# Side-chain swaps in an antibody Fv against an HNH motif protein

The target was an HNH endonuclease signature motif containing protein from Paenibacillaceae.

Target sequence: MVKRDRNKYYDENRRNKKAAAFYHSKEWISIRLTAMIRDNYLCQNCLDVKRFVNADVVDHTLPISLRWDLRLTLNNLRSLCHACHNAKTAEDKRRYE

Starting Fv, numbered sequentially along each chain: VH: QVQLQQSGADLVRPGASVKLSCTASGFDIRRYFMHWVKQRPEQGLEWIGRIFPVNGDAKYAPKFQDKATLTADTSSNTAYLQLSSLTSEDTAVYYCGRIGIEDSWGQGTTLTVSS VL: DIVMTQSQKLMSTSVGDRVSITCKASQIVFHILAWYQQKPGQSPKPLIYLASNRHTGVPDRFTGSGSGTDFTLTINNVQSDDLADYFCLQLFNLPFTFGAGTKLELK

Structure prediction before any mutation:
């Protein structure tokens, strides 16, 4: 809880605000729709195992915290159901943190 | 080679119901929304609704909500449009389609409602 | 409902001309707009998806542009085979809605 912990708090808060602003942006709304249409509104991880499940979210394969430059890159986007998205989020924490 | 083959022209009396079919070849309808569109010379093209065949979830334009019923049979790769309580206003050409990035439209079915 | 307005119902042109067909949405539809060509007795033929992408087999003289509310289909070097009705379609919000169409004919 020293200076280092305070700086970590401010950096995380700033990144959280930047991410929130991005997810409300017109650019995100537009590319998210493009990805969903490309993916026929199906969870792509479920489709890979021949299950037809509706997508709930569009996920960044490389998280925006790691690759801000790929936030609007269609090839870095996949449509996922909540279950697959939750599993991917947990895996990202293990791989990148 | 993607194709949508629609059922043939039909002549029906007012008050009847009709069920139009749309059979896909070259793709699996479970992977796509299947759309239906009505065309009349004076009214142009009107979107009726779409169905997600894997679970039967259908959405309709408000003016068709009490007129049209969308169904699908994934085992025969076929989408259906049922029109009820037919009137002369239902005389039109009806198209089925896979609409979006990978568009494919059926040839259309002419429905004539006449006494 | 989002109204799609094609202000020009009929356009007269000559072979070799450049024509622009416009479509205006009553609300923002971003780039989620398609263009179709239709000839008498035929089903609509897809030309453009997502405002600016040509469908397979569509000649490169057909160009889609615009985003938000204002969209244009441009036909360069008009051919006699291009004489048809042209419709826009928004695929952003339910119900999906078509423009009333623009007929392209020879002078």
């Amino acid at each position: 809880m020293v200076k280092r912990d305070r700086n970590k708090y401010y950096d995380e808060n700033r990144r959280n605000k930047k991410a929130a602003a991005f997810y409300h942006s017109k650019e995100w709304i537009s590319i998210r729709l493009t990805a969903m249409i490309r993916d026929n509104y199906l969870c792509q991880n479920c489709l890979d195992v021949k299950r037809f499940v509706n997508a709930d979210v569009v996920d960044h394969t490389l998280p925006i915290s790691l690759r801000w430059d790929l936030r609007l890159t269609l090839n870095n986007l996949r449509s996922l159901c909540h279950a697959c998205h939750n599993a991917k989020t947990a895996e990202d924490k293990r791989r990148y943190e | 080679q993607v194709q949508l083959q629609q059922s043939g022209a039909d002549l029906v009396r007012p008050g009847a119901s009709v069920k139009l079919s749309c059979t896909a070849s070259g793709f699996d309808i479970r992977r796509y929304f299947m759309h239906w569109v009505k065309q009349r010379p004076e009214q142009g093209l009107e979107w009726i609704g779409r169905i997600f065949p894997v679970n039967g979830d259908a959405k309709y334009a408000p003016k068709f909500q009490d007129k049209a019923t969308l169904t699908a049979d994934t085992s025969s790769n076929t989408a259906y449009l049922q029109l009820s309580s037919l009137t002369s206003e239902d005389t039109a050409v009806y198209y089925c389609g896979r609409i979006g990035i990978e568009d494919s439209w059926g040839q259309g079915t002419t429905l004539t409602v006449s006494s | 409902d989002i109204v799609m307005t094609q202000s020009q119902k009929l356009m007269s042109t000559s072979v070799g001309d450049r024509v622009s067909i416009t479509c205006k949405a009553s609300q923002i539809v971003f780039h989620i707009l398609a263009w179709y060509q239709q000839k008498p007795g035929q089903s609509p033929k897809p030309l453009i998806y997502l405002a600016s992408n040509r469908h397979t087999g569509v000649p490169d003289r057909f160009t889609g542009s615009g985003s938000g509310t204002d969209f244009t289909l441009t036909i360069n070097n008009v051919q006699s085979d291009d004489l048809a009705d042209y419709f826009c379609l928004q695929l952003f919000n339910l119900p999906f809605t078509f423009g009333a169409g623009t007929k392209l004919e020879l002078k």

All structures and effects on binding described here were computed, and none was measured experimentally.

## 1. Heavy-chain F52Y and N55W, light-chain I28S

Heavy-chain F52 originally lay against target L42 and N54, while heavy-chain N55 grazed target N54 and light-chain I28 grazed target K26. With the three swaps, predicted binding was much weaker, and the starting Fv remained the working design. No reliable pose emerged. Enlarging two neighbors in CDR-H2 may have crowded the interface, although neither swap was isolated.

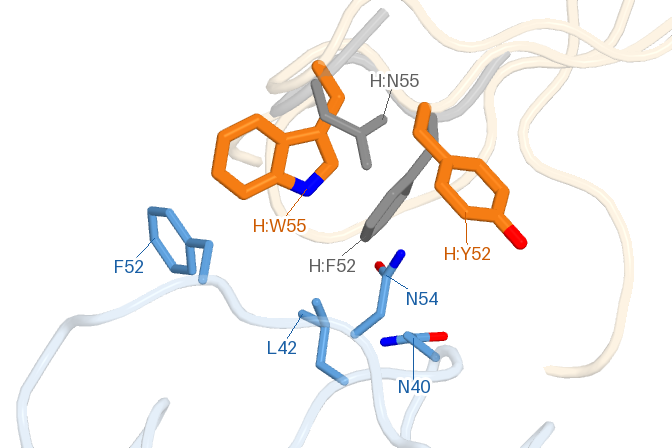
Heavy-chain F52Y and N55W are overlaid on the earlier pose, with old side chains gray, new ones orange, and target N40, L42, F52 and N54 blue. Throughout, dashed lines are the polar contacts of just the one model drawn; the discussion ignores those that don't recur across predictions.

## 2. Heavy-chain R31K and F52W, light-chain I32F

Heavy-chain R31 touched target L47 and made a backbone hydrogen bond to target N40. Heavy-chain F52 met target L42 and N54, and light-chain I32 met target L33 and I37. The swaps were predicted to destabilize the complex greatly. The candidate could not be placed with confidence, perhaps because the bulkier aromatic side chains did not fit their hydrophobic sites.

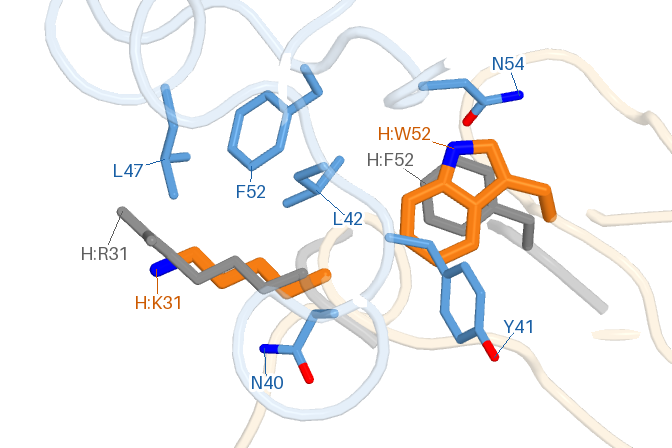
Heavy-chain F52W and R31K are shown with target N40, L42, L47 and N54.

## 3. Heavy-chain Y32I, F52H and V54K

In the heavy chain, Y32 contacted target N40, F52 contacted target L42 and N54, and V54 rested on the target's own F52. Predicted binding became far weaker, with no dependable pose. Putting histidine and a charged lysine against largely nonpolar surface could have been costly, as could losing the tyrosine ring.

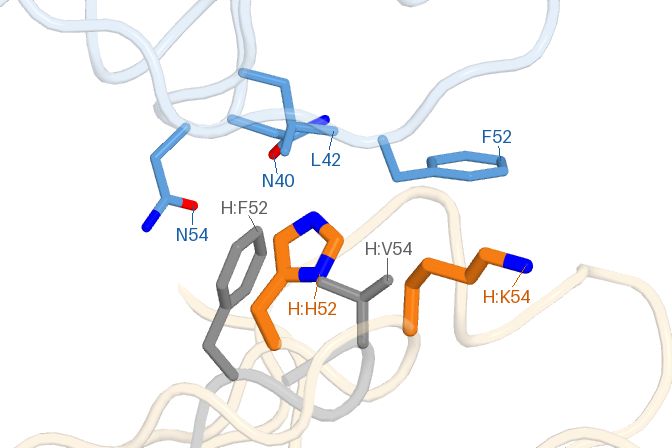
Heavy-chain F52H and V54K appear beside target N40, L42, F52 and N54.

## 4. Heavy-chain R31L, Y32Q and I101W

Heavy-chain R31 and Y32 both met target N40, with the arginine also reaching target L47. In CDR-H3, I101 sat against target I37 and R38. This candidate had much weaker predicted binding, and its contacts were uncertain. Tryptophan may have been too large beside the target helix, but the CDR-H1 swaps could equally have been responsible.

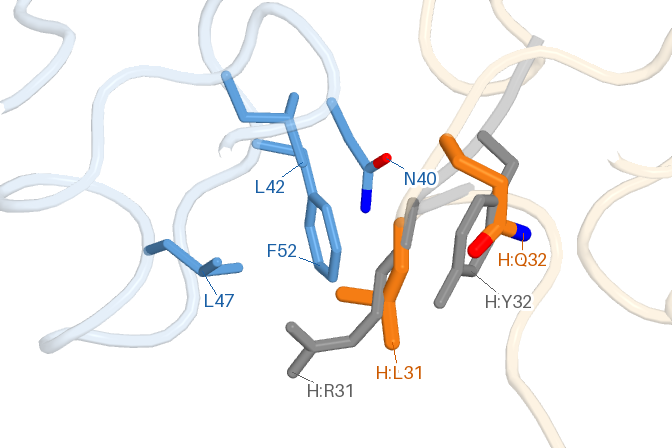
Heavy-chain R31L and Y32Q are drawn with target N40, L42, L47 and F52.

## 5. Light-chain H55Y

Light-chain H55, in CDR-L2, had no consistent contact with the target. Replacing it with tyrosine was predicted to destabilize the complex severely and left no trustworthy pose. The contacts did not explain this result.

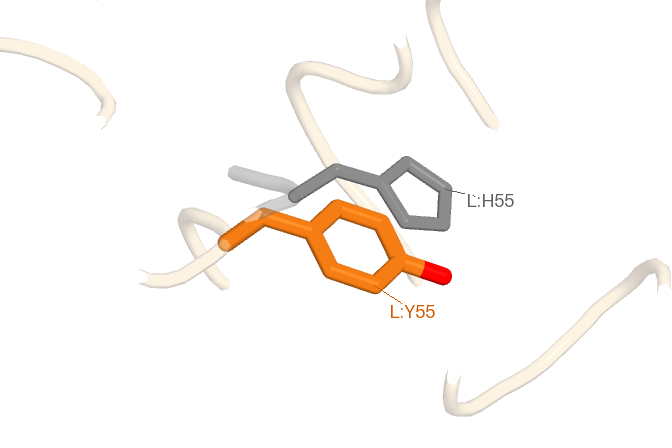
Light-chain H55Y is shown with no target residue near enough to draw.

## 6. Heavy-chain F52H, light-chain F30D and H31L

Heavy-chain F52 touched target L42 and N54. Light-chain F30 lay along helical target residues K26, I29 and S30, and light-chain H31 hydrogen-bonded to target S30 and T34. Predicted binding was weaker.

The pose shifted, leaving heavy-chain H52 against target F52 and both new light-chain residues without steady contacts. Heavy-chain R31 left target L47 and formed a salt bridge with target D48, but also approached the like-charged target R78. Heavy-chain F33 gained contact with target N40, while heavy-chain R30 and Y32 lost their packing. Removing an aromatic ring and a hydrogen-bonding group plausibly released CDR-L1 from the helix.

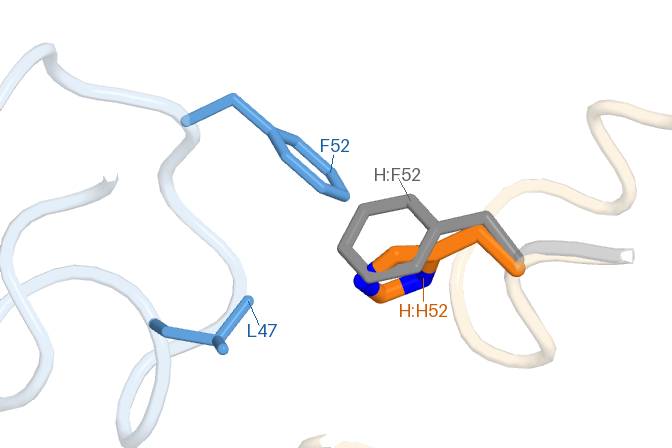
Heavy-chain F52H is shown near target L47 and F52, with the old binder overlaid on the new pose.

## 7. Heavy-chain Y32Q, light-chain I32Y and L50A

Heavy-chain Y32 leaned on target N40, light-chain I32 covered target L33 and I37, and light-chain L50 brushed target T34 and I37. Together the swaps made predicted binding far weaker. No convincing pose was obtained. Enlarging one light-chain residue while shrinking the other may have spoiled the fit to the helix's hydrophobic face.

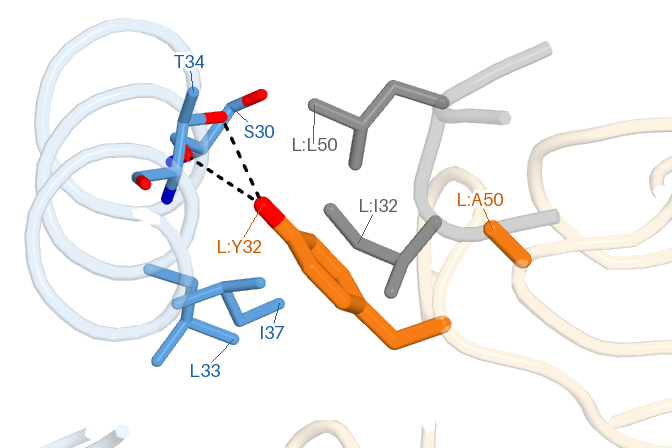
Light-chain I32Y and L50A appear with target S30, L33, T34 and I37.

## 8. Heavy-chain R30I, light-chain F30Y and H31Q

Heavy-chain R30 lay against target F52. Light-chain F30 touched target K26, I29 and S30, next to the hydrogen bonds from light-chain H31 to target S30 and T34. A large destabilization of the complex was predicted. Without a reliable pose, the loss could not be assigned to any one swap.

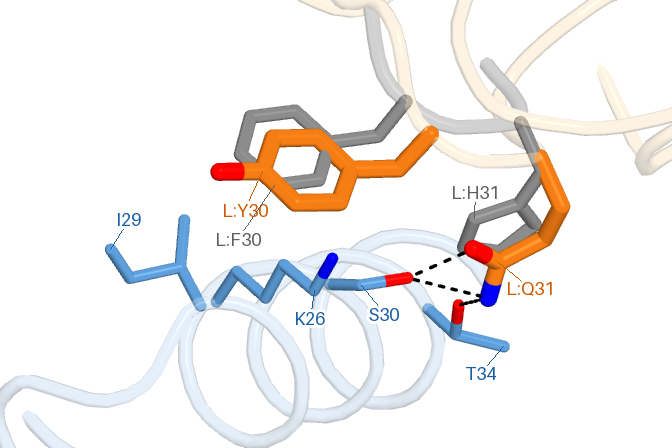
Light-chain F30Y and H31Q are drawn beside target K26, I29, S30 and T34.

## 9. Light-chain H31D

Light-chain H31 rested on target S30 and hydrogen-bonded to both it and target T34. With aspartate there, predicted binding was much weaker and the pose uncertain. The shorter side chain may have failed to reach both partners, and its charge would be costly to remove from water.

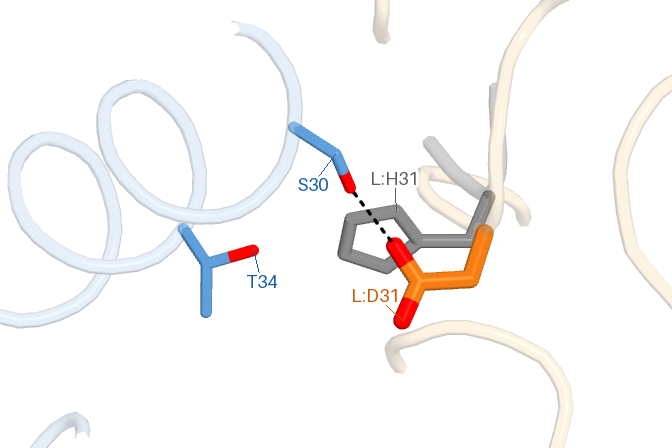
Light-chain H31D is shown with target S30 and T34.

## 10. Heavy-chain N55D

Heavy-chain N55, in CDR-H2, made only glancing contact with target N54. Aspartate was predicted to destabilize the complex greatly, and no clear pose remained. Because the two side chains are similar in shape, the added charge or lost hydrogen-bond donor may have mattered, though so slight a contact hardly explained the effect.

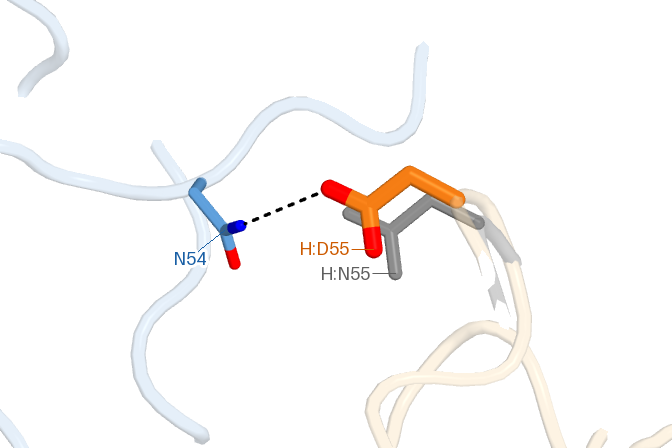
Heavy-chain N55D appears next to target N54.

## 11. Light-chain H31Q

This candidate changed only the histidine that hydrogen-bonded to target S30 and T34. Predicted binding was essentially unchanged, and the swap was not carried forward.

Glutamine kept both hydrogen bonds, though not the packing against target S30, and light-chain F92 gained contact with target I29. A neutral polar group with roughly histidine's reach therefore seemed sufficient. In hindsight, the loss in candidate 8 probably involved its other swaps.

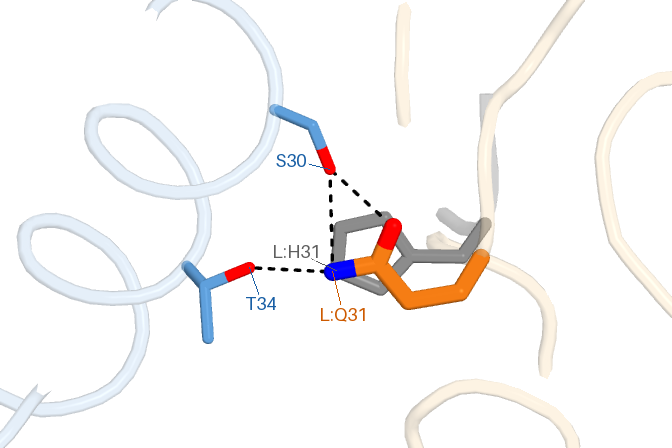
Light-chain H31Q is drawn with target S30 and T34.

## 12. Heavy-chain R30K

Heavy-chain R30, in CDR-H1, rested against target F52. Lysine gave weaker predicted binding and no dependable pose. Since the positive charge was preserved, arginine's flat guanidinium group may have suited the aromatic ring better than lysine's amine did.

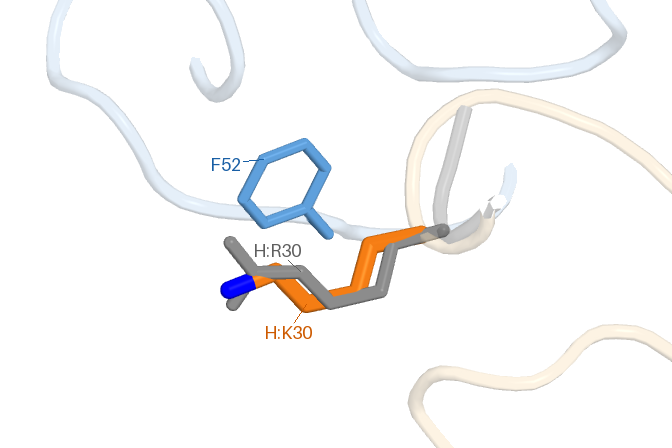
Heavy-chain R30K is shown beside target F52.

## 13. Heavy-chain Y32L and F52Y, light-chain F30W

Three aromatic residues were replaced: heavy-chain Y32 at target N40, heavy-chain F52 at target L42 and N54, and light-chain F30 at target K26, I29 and S30. The combination was predicted to destabilize the complex. Its contacts could not be established, so the lost ring and the two enlarged side chains all remained possible causes.

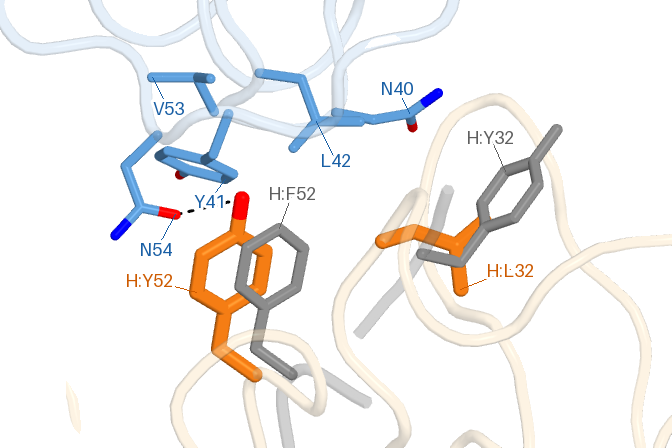
Heavy-chain F52Y and Y32L appear with target N40, Y41, L42, V53 and N54.

## 14. Heavy-chain R30N, R31Q and Y32F

Along CDR-H1, R30 touched target F52, R31 touched target N40 and L47, and Y32 touched target N40. Predicted binding was far weaker after these swaps, and the Fv could not be positioned reliably. Losing both long, positively charged arginines was a plausible cause.

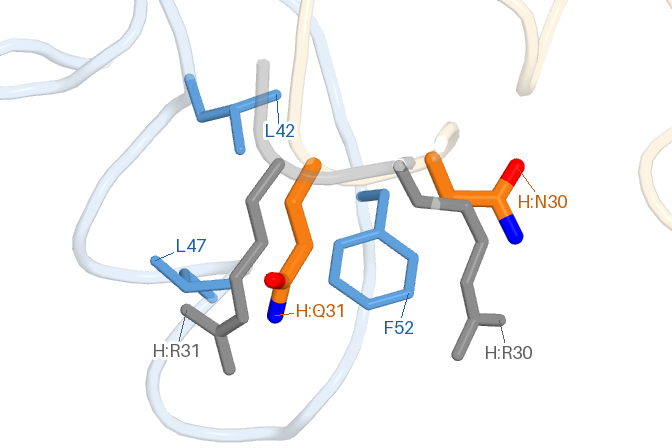
Heavy-chain R31Q and R30N are drawn near target L42, L47 and F52.

## 15. Heavy-chain R31Q

Heavy-chain R31 lay against target L47 and made a backbone hydrogen bond to target N40. On its own, glutamine was predicted to destabilize the complex severely, leaving no credible pose. Arginine's length or charge therefore appeared important, and this swap could have accounted for much of the loss in candidate 14.

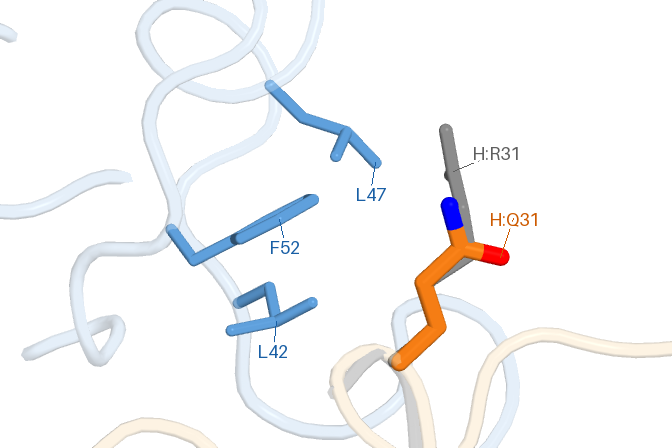
Heavy-chain R31Q is overlaid on the earlier pose with target L42, L47 and F52.

## 16. Heavy-chain F33H

Heavy-chain F33, in CDR-H1, sat against target Y41. With histidine in its place, predicted binding was much stronger, and this candidate became the working design.

Heavy-chain H33 kept the contact with target Y41 and added a hydrogen bond to target N54. Heavy-chain F52 extended its packing to target F52 and V53, and light-chain F92 reached target I29, while heavy-chain R31 lost its backbone hydrogen bond to target N40. Histidine probably suited this site because its ring offered both a flat face for the tyrosine and a polar nitrogen for the asparagine, whereas phenylalanine offered only the face.

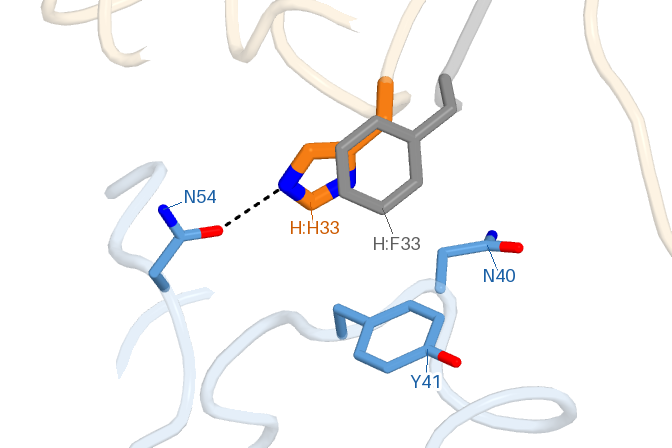
Heavy-chain F33H is shown with target N40, Y41 and N54.

## 17. Heavy-chain Y32F, light-chain N93E and F96W

In the working design, now carrying heavy-chain H33, heavy-chain Y32 touched target N40. Light-chain N93 and F96, in CDR-L3, had no persistent target contacts. The swaps were predicted to stabilize the complex, and all three were kept.

Heavy-chain F32 still met target N40, suggesting that the tyrosine hydroxyl was dispensable. Light-chain W96 just reached target Y41, perhaps through its larger ring, while light-chain E93 found no steady partner. These small differences did not clearly explain the gain, and no single swap could be credited.

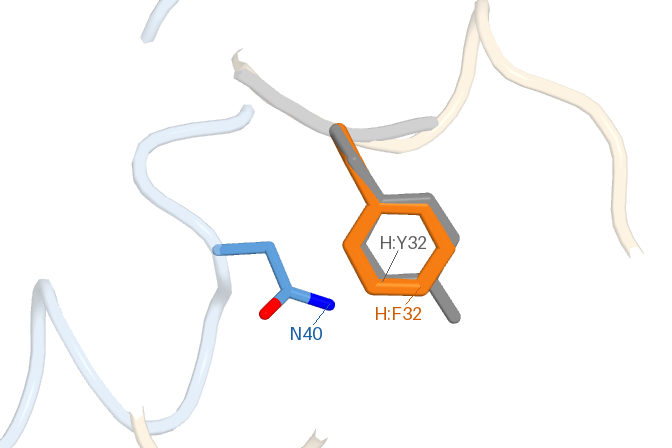
Heavy-chain Y32F appears beside target N40.

## The final design and what the predictions favored

Candidate 17 was the best design overall, with far stronger predicted binding than the starting Fv. It carried heavy-chain Y32F and F33H and light-chain N93E and F96W.

Final sequence: VH: QVQLQQSGADLVRPGASVKLSCTASGFDIRRFHMHWVKQRPEQGLEWIGRIFPVNGDAKYAPKFQDKATLTADTSSNTAYLQLSSLTSEDTAVYYCGRIGIEDSWGQGTTLTVSS VL: DIVMTQSQKLMSTSVGDRVSITCKASQIVFHILAWYQQKPGQSPKPLIYLASNRHTGVPDRFTGSGSGTDFTLTINNVQSDDLADYFCLQLFELPWTFGAGTKLELK

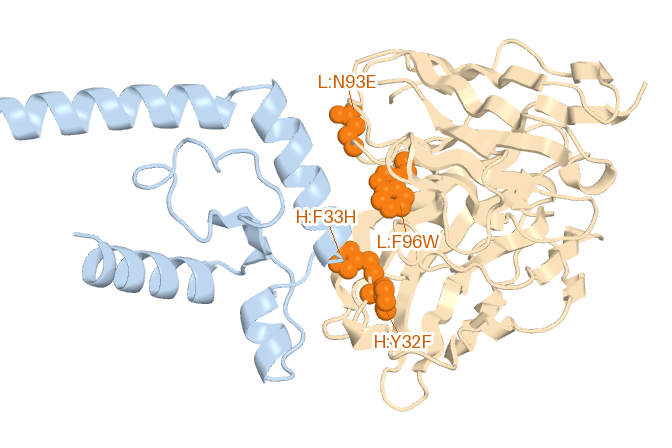
The whole final complex is shown with the target pale blue, the binder pale orange, and side chains that differ from the start as orange spheres.

In the confidently modelled final interface, the heavy chain mainly covered the target's loops. The clearest preference was for histidine at heavy-chain 33, where one ring could pack against target Y41 and hydrogen-bond to target N54. The predictions also favored arginines at heavy-chain 30 and 31, against target F52 and L47. Heavy-chain F32 and a hydrogen bond from heavy-chain E102 engaged target N40. Hydrophobic heavy-chain F52 and V54 together covered target L42 and F52 through N54, while heavy-chain I101 met target I37 and R38.

Along the target helix, the favored design retained hydrophobic light-chain F30, I32 and F92 around target I29, L33 and I37. Light-chain 31 accepted histidine or glutamine as a hydrogen-bonding partner for target S30 and T34.

Single swaps argued against aspartate at light-chain 31 or heavy-chain 55, lysine at heavy-chain 30, glutamine at heavy-chain 31 and tyrosine at light-chain 55. Larger side chains at heavy-chain 52 and 101 or light-chain 30 and 32 also accompanied weaker predicted binding, although they were tried only in combinations. Overall, the predictions favored keeping these hydrophobic contacts at their existing size and adding polarity where the target offered a hydrogen-bonding partner.